Reshaping a minibinder for a bacterial repeat protein

The surface covered by this binder was a broad, mostly helical face of a tetratricopeptide repeat family protein from Carnobacterium maltaromaticum. Leucines, isoleucines and aromatic rings made up much of it, with charged residues scattered among them. The binder was a small protein of 67 residues in four helices. Every structure and every conclusion about binding here came from computational prediction, not measurement.

Target sequence: MNSNYNSAIFNQVKLLCATYKHKEAHDLLVKEIDVKKLEKSYEIKKYHYYLGLTELIANKNFTEAHYYFNLVLSDKSESHIELIDVLATKGVGIAYVLNFDLNKALTYYEKALSQLEELIENLGEIKDSVDITSVYFNSAKFYS

Starting binder sequence: SLKLSIELALRAVRIIASSPAAYEEVIREASEGVDSLDELIEVIVRVLRKYGASEEEVEVVRSSPRE

Predicted structure:
């Protein structure tokens, strides 16, 4: 399937989440993305990340959200930490906060911070290439 | 920055996790029938402010469902 189409759907899902329309985001994601036809690892990880986020926020399905975030984290297709891995780890932290397991939440936030520092070191090498700008803008927008 | 955002979230969670009184207030108010996750987050925000969280820490918690 056309990756430009999938990217547009993921961007719409992101915008729906940014305006607290997580139920609509969830419905759009499952309706328009056929995960079996995704070929790129980052698309598969992004699908599972947003499925986790929308299940957590729209449906309070802490167990399912945790499962979907772990599908992102267990996917070792890339040899290095990606931004989506940091986001999934933070997502597990949020799930633990909302389920009142604050000690585990602290552990996962600390892990997300360590992963982010590793990613920044890798981007230092990538900074000499053309691609760093899109990673940086997606990070900043997603967390601001 | 993303690093600052995660650091602020960590500090906010630690405020409640380190105070049995703060934790009990969150649990008590949440158990009284919050109807949505947004209401639960506002309970957490109110307790954070009461126990000394900065406005930056509060804002990170309040915005977490949007990300």
């Amino acid at each position: 399937m056309n990756s430009n189409y999938n990217s547009a759907i993921f961007n719409q899902v992101k915008l729906l989440c940014a305006t607290y329309k997580h139920k609509e985001a969830h419905d759009l994601l499952v309706k328009e993305i056929d995960v079996k036809k995704l070929e790129k690892s980052y698309e598969i990880k992004k699908y599972h990340y947003y499925l986790g986020l929308t299940e957590l926020i729209a449906n309070k399905n802490f167990t399912e959200a945790h499962y979907y975030f772990n599908l992102v984290l267990s996917d070792k297709s890339e040899s290095h930490i990606e931004l989506i891995d940091v986001l999934a780890t933070k997502g597990v932290g949020i799930a633990y906060v909302l389920n009142f397991d604050l000690n585990k939440a602290l552990t996962y936030y600390e892990k997300a911070l360590s992963q982010l520092e590793e990613l920044i070191e890798n981007l230092g090498e990538i900074k000499d290439s053309v691609d760093i700008t899109s990673v940086y803008f997606n990070s900043a927008k997603f967390y601001s | 920055s993303l690093k600052l955002s995660i650091e602020l979230a960590l500090r906010a969670v630690r405020i409640i996790a380190s105070s049995p009184a703060a934790y009990e207030e969150v649990i008590r108010e949440a158990s009284e029938g919050v109807d949505s996750l947004d209401e639960l987050i506002e309970v957490i925000v109110r307790v954070l402010r009461k126990y000394g969280a900065s406005e930056e820490e509060v804002e990170v918690v309040r915005s977490s469902p949007r990300e």

In the starting model, the binder's first helix lay along the target's Leu102, Leu106, Tyr109 and Leu113. Its second and third helices met the target's Phe100 and Leu98, and its tail reached the target's Tyr20 and His22. A script chose the mutations, and each variant was compared with its parent, the best design up to that point.

The first variant changed leucine 10 to phenylalanine and alanine 17 to glycine, which seemed to disfavor complex formation in the prediction. In the parent's first helix, Leu10 had rested against the target's Leu106, Tyr109 and Glu110, and Ala17 against its Leu102. The variant could not be placed reliably on the target. A ring may have crowded the first site, or glycine may have loosened the helix.

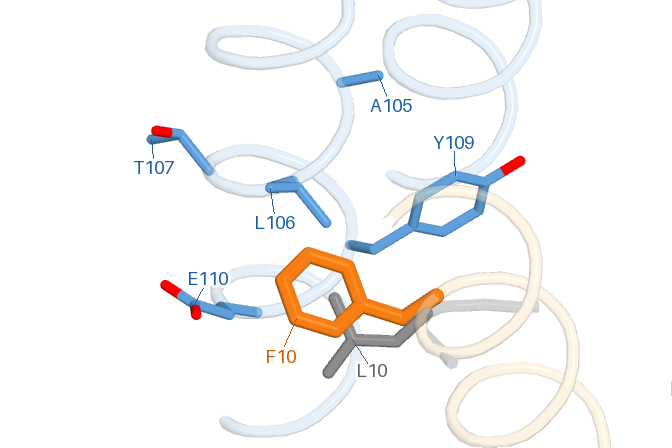
Leucine 10 to phenylalanine, laid onto the parent's pose near target Leu106, Tyr109 and Glu110, with the old side chain gray, the new one orange and target residues blue. In every panel, a dashed line is a polar contact in that particular model; the discussion ignores those that don't recur across predictions.

Changing glutamate 7 to tyrosine reduced predicted affinity. The binder's Glu7, also in the first helix, had leaned on the target's Leu113. A ring might seem a better partner for leucine, but the variant had no dependable pose, so its contacts could not explain the decline.

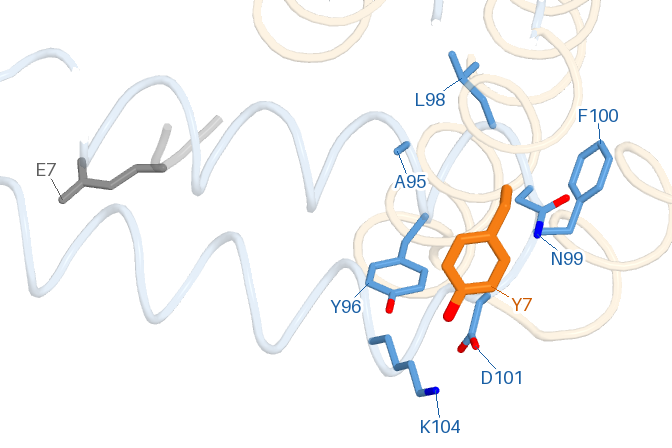
Glutamate 7 to tyrosine, laid onto the parent's pose, with target Tyr96, Leu98, Asn99 and Phe100 among the residues drawn.

Given alanine 30 to valine and leucine 37 to isoleucine, the model expected greatly improved binding. In the second helix, Ala30 had only grazed the target's Phe100, whereas valine sat against the ring. In the third, Ile37 kept the leucine's partners, target Ile57, Lys60 and Leu98. A closer nonpolar fit may have outweighed two losses elsewhere: binder Lys3's salt bridge to target Glu117 and binder Tyr23's hydrogen bond to the target Phe100 backbone. Neither mutation was tested alone, and both went into the new parent.

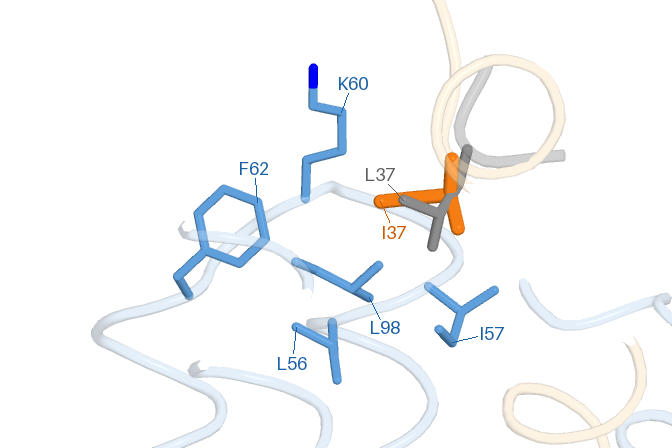
Leucine 37 to isoleucine beside target Leu56, Ile57, Lys60, Phe62 and Leu98.

With leucine 2 to phenylalanine and proline 65 to histidine, the binder ended up with much worse predicted binding. These residues lay at opposite ends of the chain. Leu2 had touched the target's Leu87 and Leu116, while Pro65 had nestled against its Tyr20 and Ile57 and made a backbone hydrogen bond to its His22. No trustworthy complex emerged to show which larger side chain was the problem.

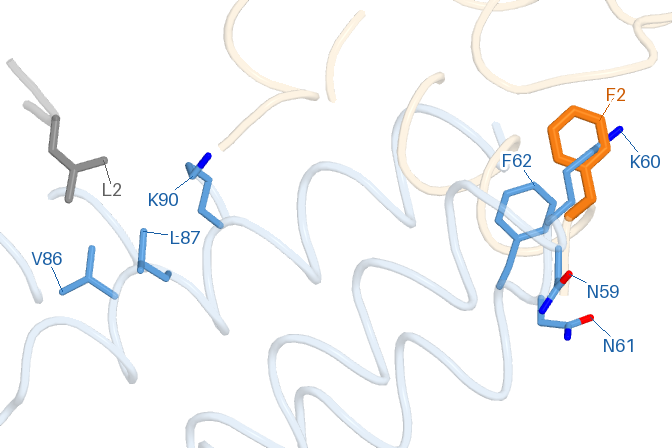
Leucine 2 to phenylalanine, laid onto the parent's pose, with target Lys60, Val86, Leu87 and Lys90 among the residues drawn.

Alanine 9 to isoleucine and isoleucine 37 to methionine, placed in the parent, shifted predicted binding very unfavorably. The binder's Ala9 had faced the target's Tyr109, possibly with little room for more than a methyl group. Methionine put a longer, more flexible chain where Ile37 had met target Ile57, Lys60 and Leu98. The pose was too uncertain to check either idea.

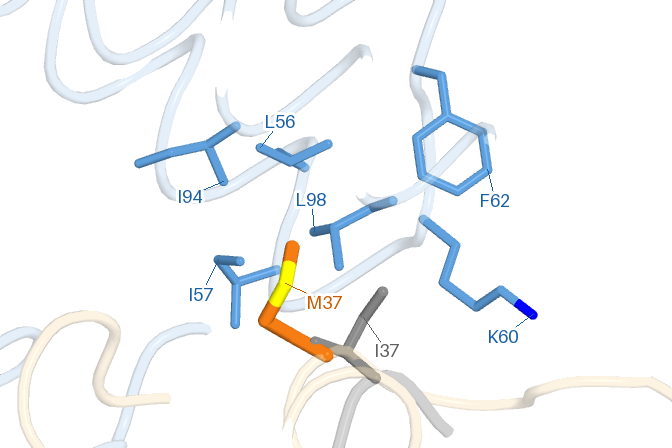
Isoleucine 37 to methionine, laid onto the parent's pose near target Ile57, Lys60, Ile94 and Leu98.

Relative to the parent, valine 13 to phenylalanine and proline 65 to phenylalanine seemed to leave modelled complex formation about the same. In the first helix, Phe13 kept the target's Val97 and Tyr109 but gave up Leu102 and Leu106. Phe65 kept target Ile57 and traded Tyr20 and His22 for Ile94, Val97 and Leu98, while the binder's Arg66 took over the bond to His22. Gains and losses may have canceled, and the parent was retained.

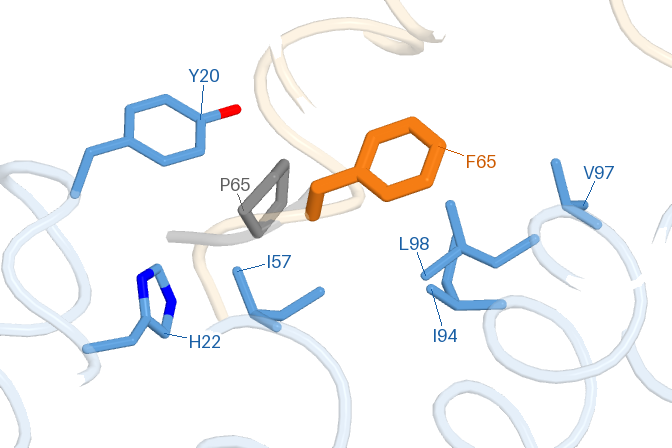
Proline 65 to phenylalanine among target Tyr20, His22, Ile57, Ile94, Val97 and Leu98.

The substitutions tyrosine 23 to tryptophan and arginine 62 to lysine sharply reduced predicted affinity. In the second helix, Trp23 added the target's Phe100 to the tyrosine's contact with Leu102. In the fourth, Lys62 preserved the backbone hydrogen bond to target Tyr20. Nothing in these contacts accounted for the drop.

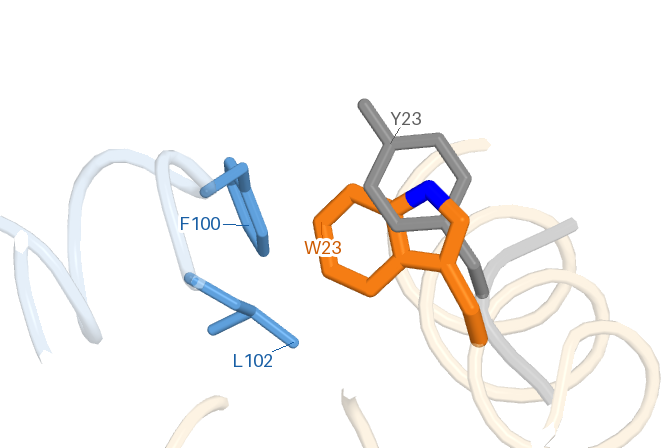
Tyrosine 23 to tryptophan beside target Phe100 and Leu102.

Given isoleucine 6 to leucine and tyrosine 23 to lysine, the model expected far better binding. Leu6 kept the first helix's contacts with target Tyr109, Ala112 and Leu113 and also reached Lys90. Lys23 lay against target Phe100 as well as Leu102, though the binder's Val30 and Leu40 lost touch with Phe100. Tryptophan had reached the same two residues, so those contacts alone were an unlikely explanation. Leucine's shape and its preference for helices may have helped, as may lysine's flexibility. The pair was carried forward together.

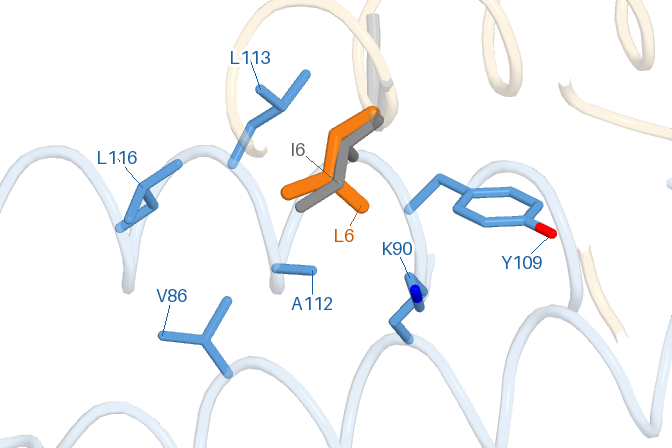
Isoleucine 6 to leucine among target Val86, Lys90, Tyr109, Ala112, Leu113 and Leu116.

As for proline 65 to leucine, the binder was predicted to bind much worse. Leucine touched only the target's Ile94, abandoning Tyr20, Ile57 and the backbone bond to His22. A new contact between binder Ala17 and target Leu106 did not make up for it. Proline's compact, rigid ring probably helped seat the tail, although the earlier phenylalanine variant suggested that other arrangements were possible.

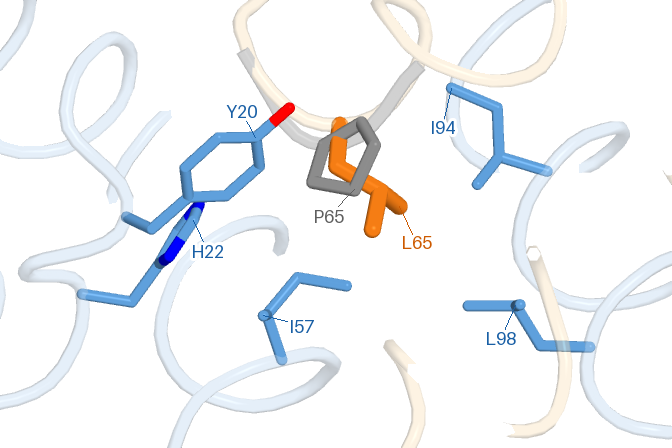
Proline 65 to leucine near target Tyr20, His22, Ile57, Ile94 and Leu98.

Valine 26 to isoleucine and isoleucine 27 to phenylalanine moved predicted binding strongly in the unfavorable direction. Both positions in the second helix had touched the target's Phe100. Ile26 still did, but Phe27 found no consistent partner. The extra bulk may have fitted poorly around the target's ring.

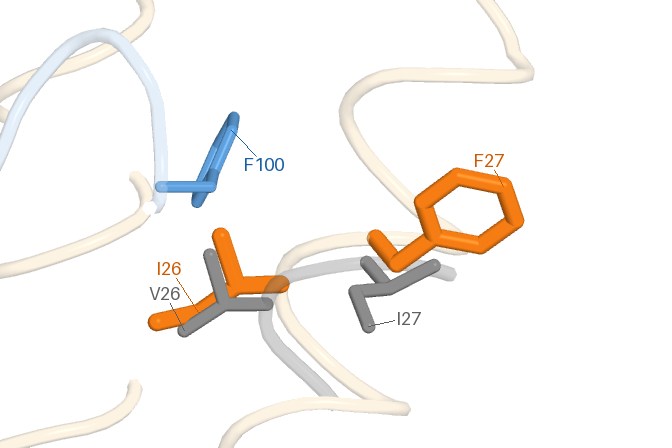
Valine 26 to isoleucine and isoleucine 27 to phenylalanine beside target Phe100.

Glutamate 7 to histidine and glutamate 67 to leucine seemed to strongly disfavor the modelled complex. His7 lost the contact with target Leu113, and the neighboring binder Leu6 slipped off target Tyr109. At the chain's end, Leu67 touched target Lys14, and its backbone bonded to target Tyr49 instead of Lys90. Removing two negative charges may also have mattered on a surface bearing several lysines.

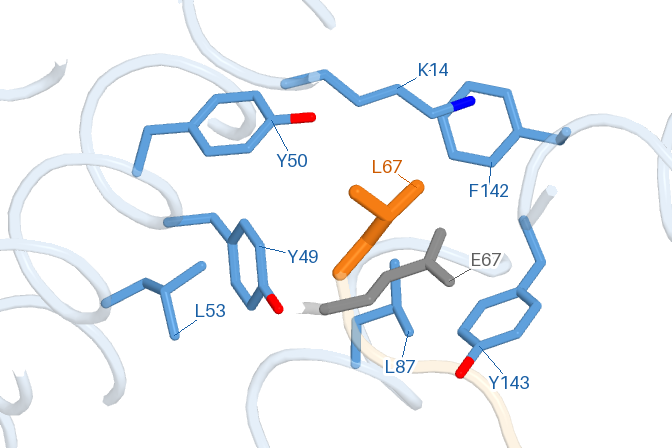
Glutamate 67 to leucine near target Lys14, Tyr49, Leu53, Leu87 and Phe142.

The leucine 40 to lysine substitution enhanced predicted affinity. In the third helix, leucine had touched only the target's Leu98, whereas lysine spanned Leu98 and Phe100. Its long hydrocarbon stem probably supplied the packing while leaving the charged tip near water. Elsewhere, binder Leu6, Val13 and Ala17 gained target Leu116, Ala105 and Leu106 respectively, while binder Lys23 and Ile27 left Phe100 and Lys23 also left Leu102. This variant became the parent.

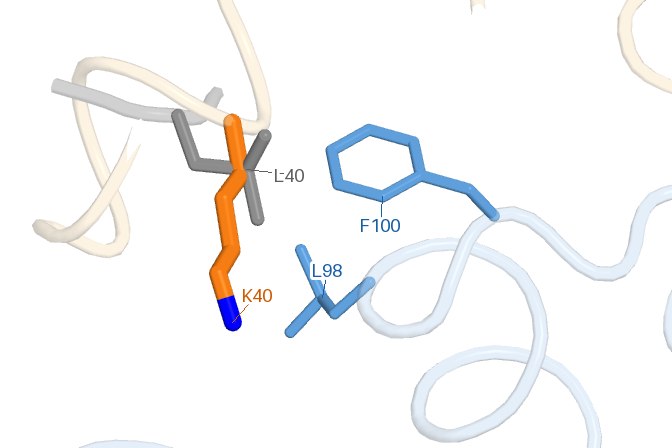
Leucine 40 to lysine beside target Leu98 and Phe100.

Given valine 13 to tyrosine and arginine 62 to glutamine, the model expected essentially unaltered binding. Tyr13 kept the target's Leu106 and Tyr109, exchanging Ala105 for Val97 and Leu102, while binder Ile44 lost Leu102. Gln62 kept the bond to target Tyr20, as might be expected of an interaction made by the backbone. Position 13 again seemed to accommodate a ring without clear benefit, and the parent stayed.

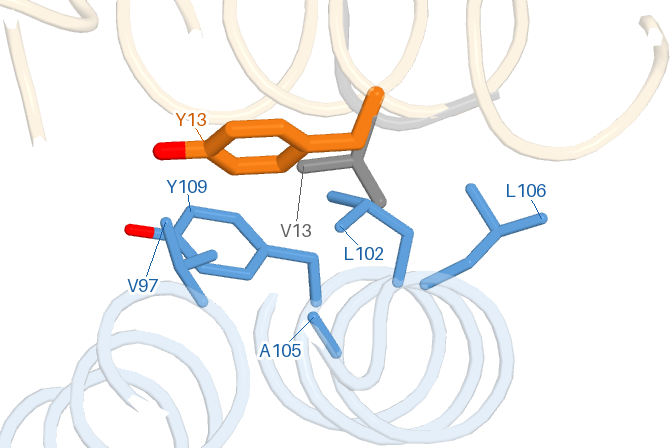
Valine 13 to tyrosine among target Val97, Leu102, Ala105, Leu106 and Tyr109.

With lysine 40 to glutamate and arginine 66 to isoleucine, the binder came out worse in predicted binding. Glu40 still touched the target's Leu98 and Phe100, but with the opposite charge. Ile66 stayed against target Ala18 and Tyr20 but could not supply arginine's hydrogen bond to the Ala18 backbone. Among other shifts, the salt bridge between binder Asp35 and target Lys60 disappeared. Either the reversed charge or the lost polar links could have contributed.

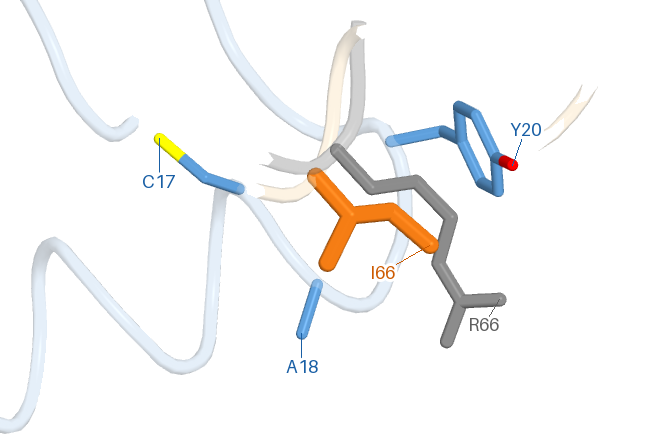
Arginine 66 to isoleucine near target Cys17, Ala18 and Tyr20.

Lysine 40 to glutamine and valine 43 to phenylalanine, introduced into the parent, shifted predicted binding far downward. Gln40 touched the target's Leu98 and bonded to its backbone, but no longer reached Phe100. Phe43 also lost valine's contact with that ring and settled on nothing else, and the bridge from binder Asp35 to target Lys60 broke. Together, the mutations appeared to loosen the third helix's hold.

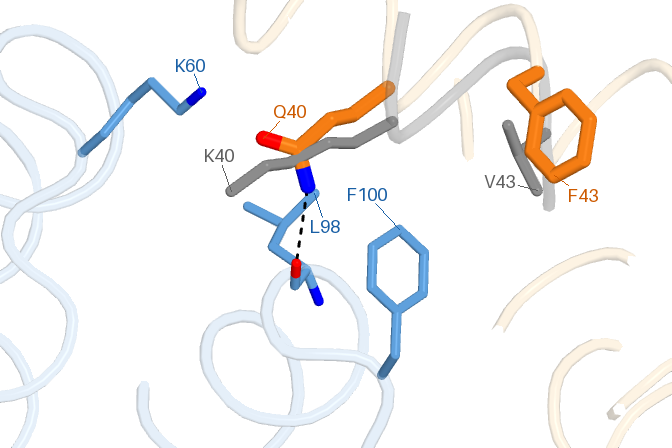
Lysine 40 to glutamine and valine 43 to phenylalanine near target Lys60, Leu98 and Phe100.

Relative to the parent, glutamate 7 to leucine and proline 65 to phenylalanine seemed to greatly disfavor complex formation in the model. Leu7 still touched target Leu113. Phe65 kept target His22 and Ile57 but traded Tyr20 for Ile94 and Leu98. Binder Arg66 switched its hydrogen bond from target Ala18 to Tyr20, and binder Val43 and Ile44 lost target Phe100 and Leu102 respectively. Phe65 had appeared in a neutral variant before, which cast suspicion on position 7, but the parent and partner mutation had differed.

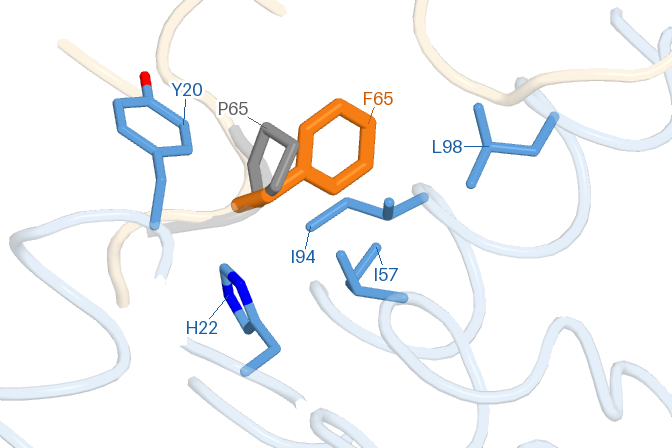
Proline 65 to phenylalanine near target Tyr20, His22, Ile57, Ile94 and Leu98.

The best design overall was the variant that introduced Lys40, and it had a confidently modelled interface and far better predicted binding than the start. It carried isoleucine 6 to leucine, tyrosine 23 to lysine, alanine 30 to valine, leucine 37 to isoleucine and leucine 40 to lysine. In its model, binder Val30 touched target Phe100, and binder Lys23 formed a hydrogen bond to target Asn103.

Final binder sequence: SLKLSLELALRAVRIIASSPAAKEEVIREVSEGVDSIDEKIEVIVRVLRKYGASEEEVEVVRSSPRE

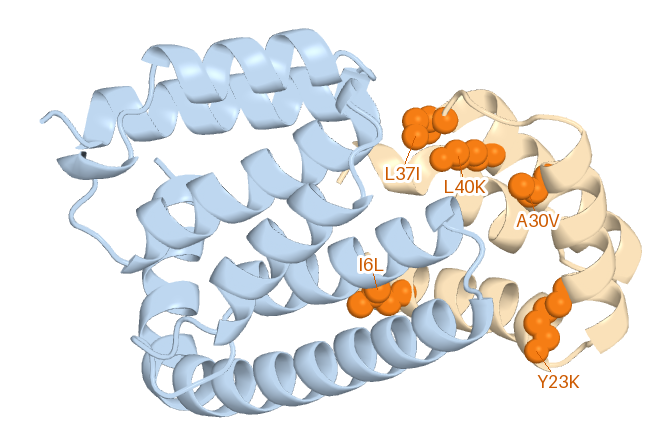
The whole final complex, with the target pale blue, the binder pale orange and side chains that differ from the start as orange spheres.

For this target, the predictions favored a first helix with small and medium nonpolar side chains. Binder Leu2, Leu6, Ala9, Leu10, Val13 and Ala17 covered the strip from target Leu116 through Tyr109 to Leu102, with binder Arg14 pairing with target Glu110. Around the target's Phe100, they favored compact, branched residues at binder positions 26, 30, 43 and 44, with flexible lysines at 23 and 40. Binder Ile37 and Asp35 met the target's Lys60, and in the tail Pro65 and Arg66 combined packing on target Tyr20 with hydrogen bonds to target His22 and Ala18.

The predictions argued against replacing binder Glu7 or Pro65, and against adding bulk simply to cover more surface. No variant that introduced an aromatic ring improved on its parent, although position 13 appeared to tolerate one. Most mutations came in pairs, so the clearest evidence on single binder positions was for keeping glutamate over tyrosine at 7, keeping proline over leucine at 65, and choosing lysine over leucine at 40.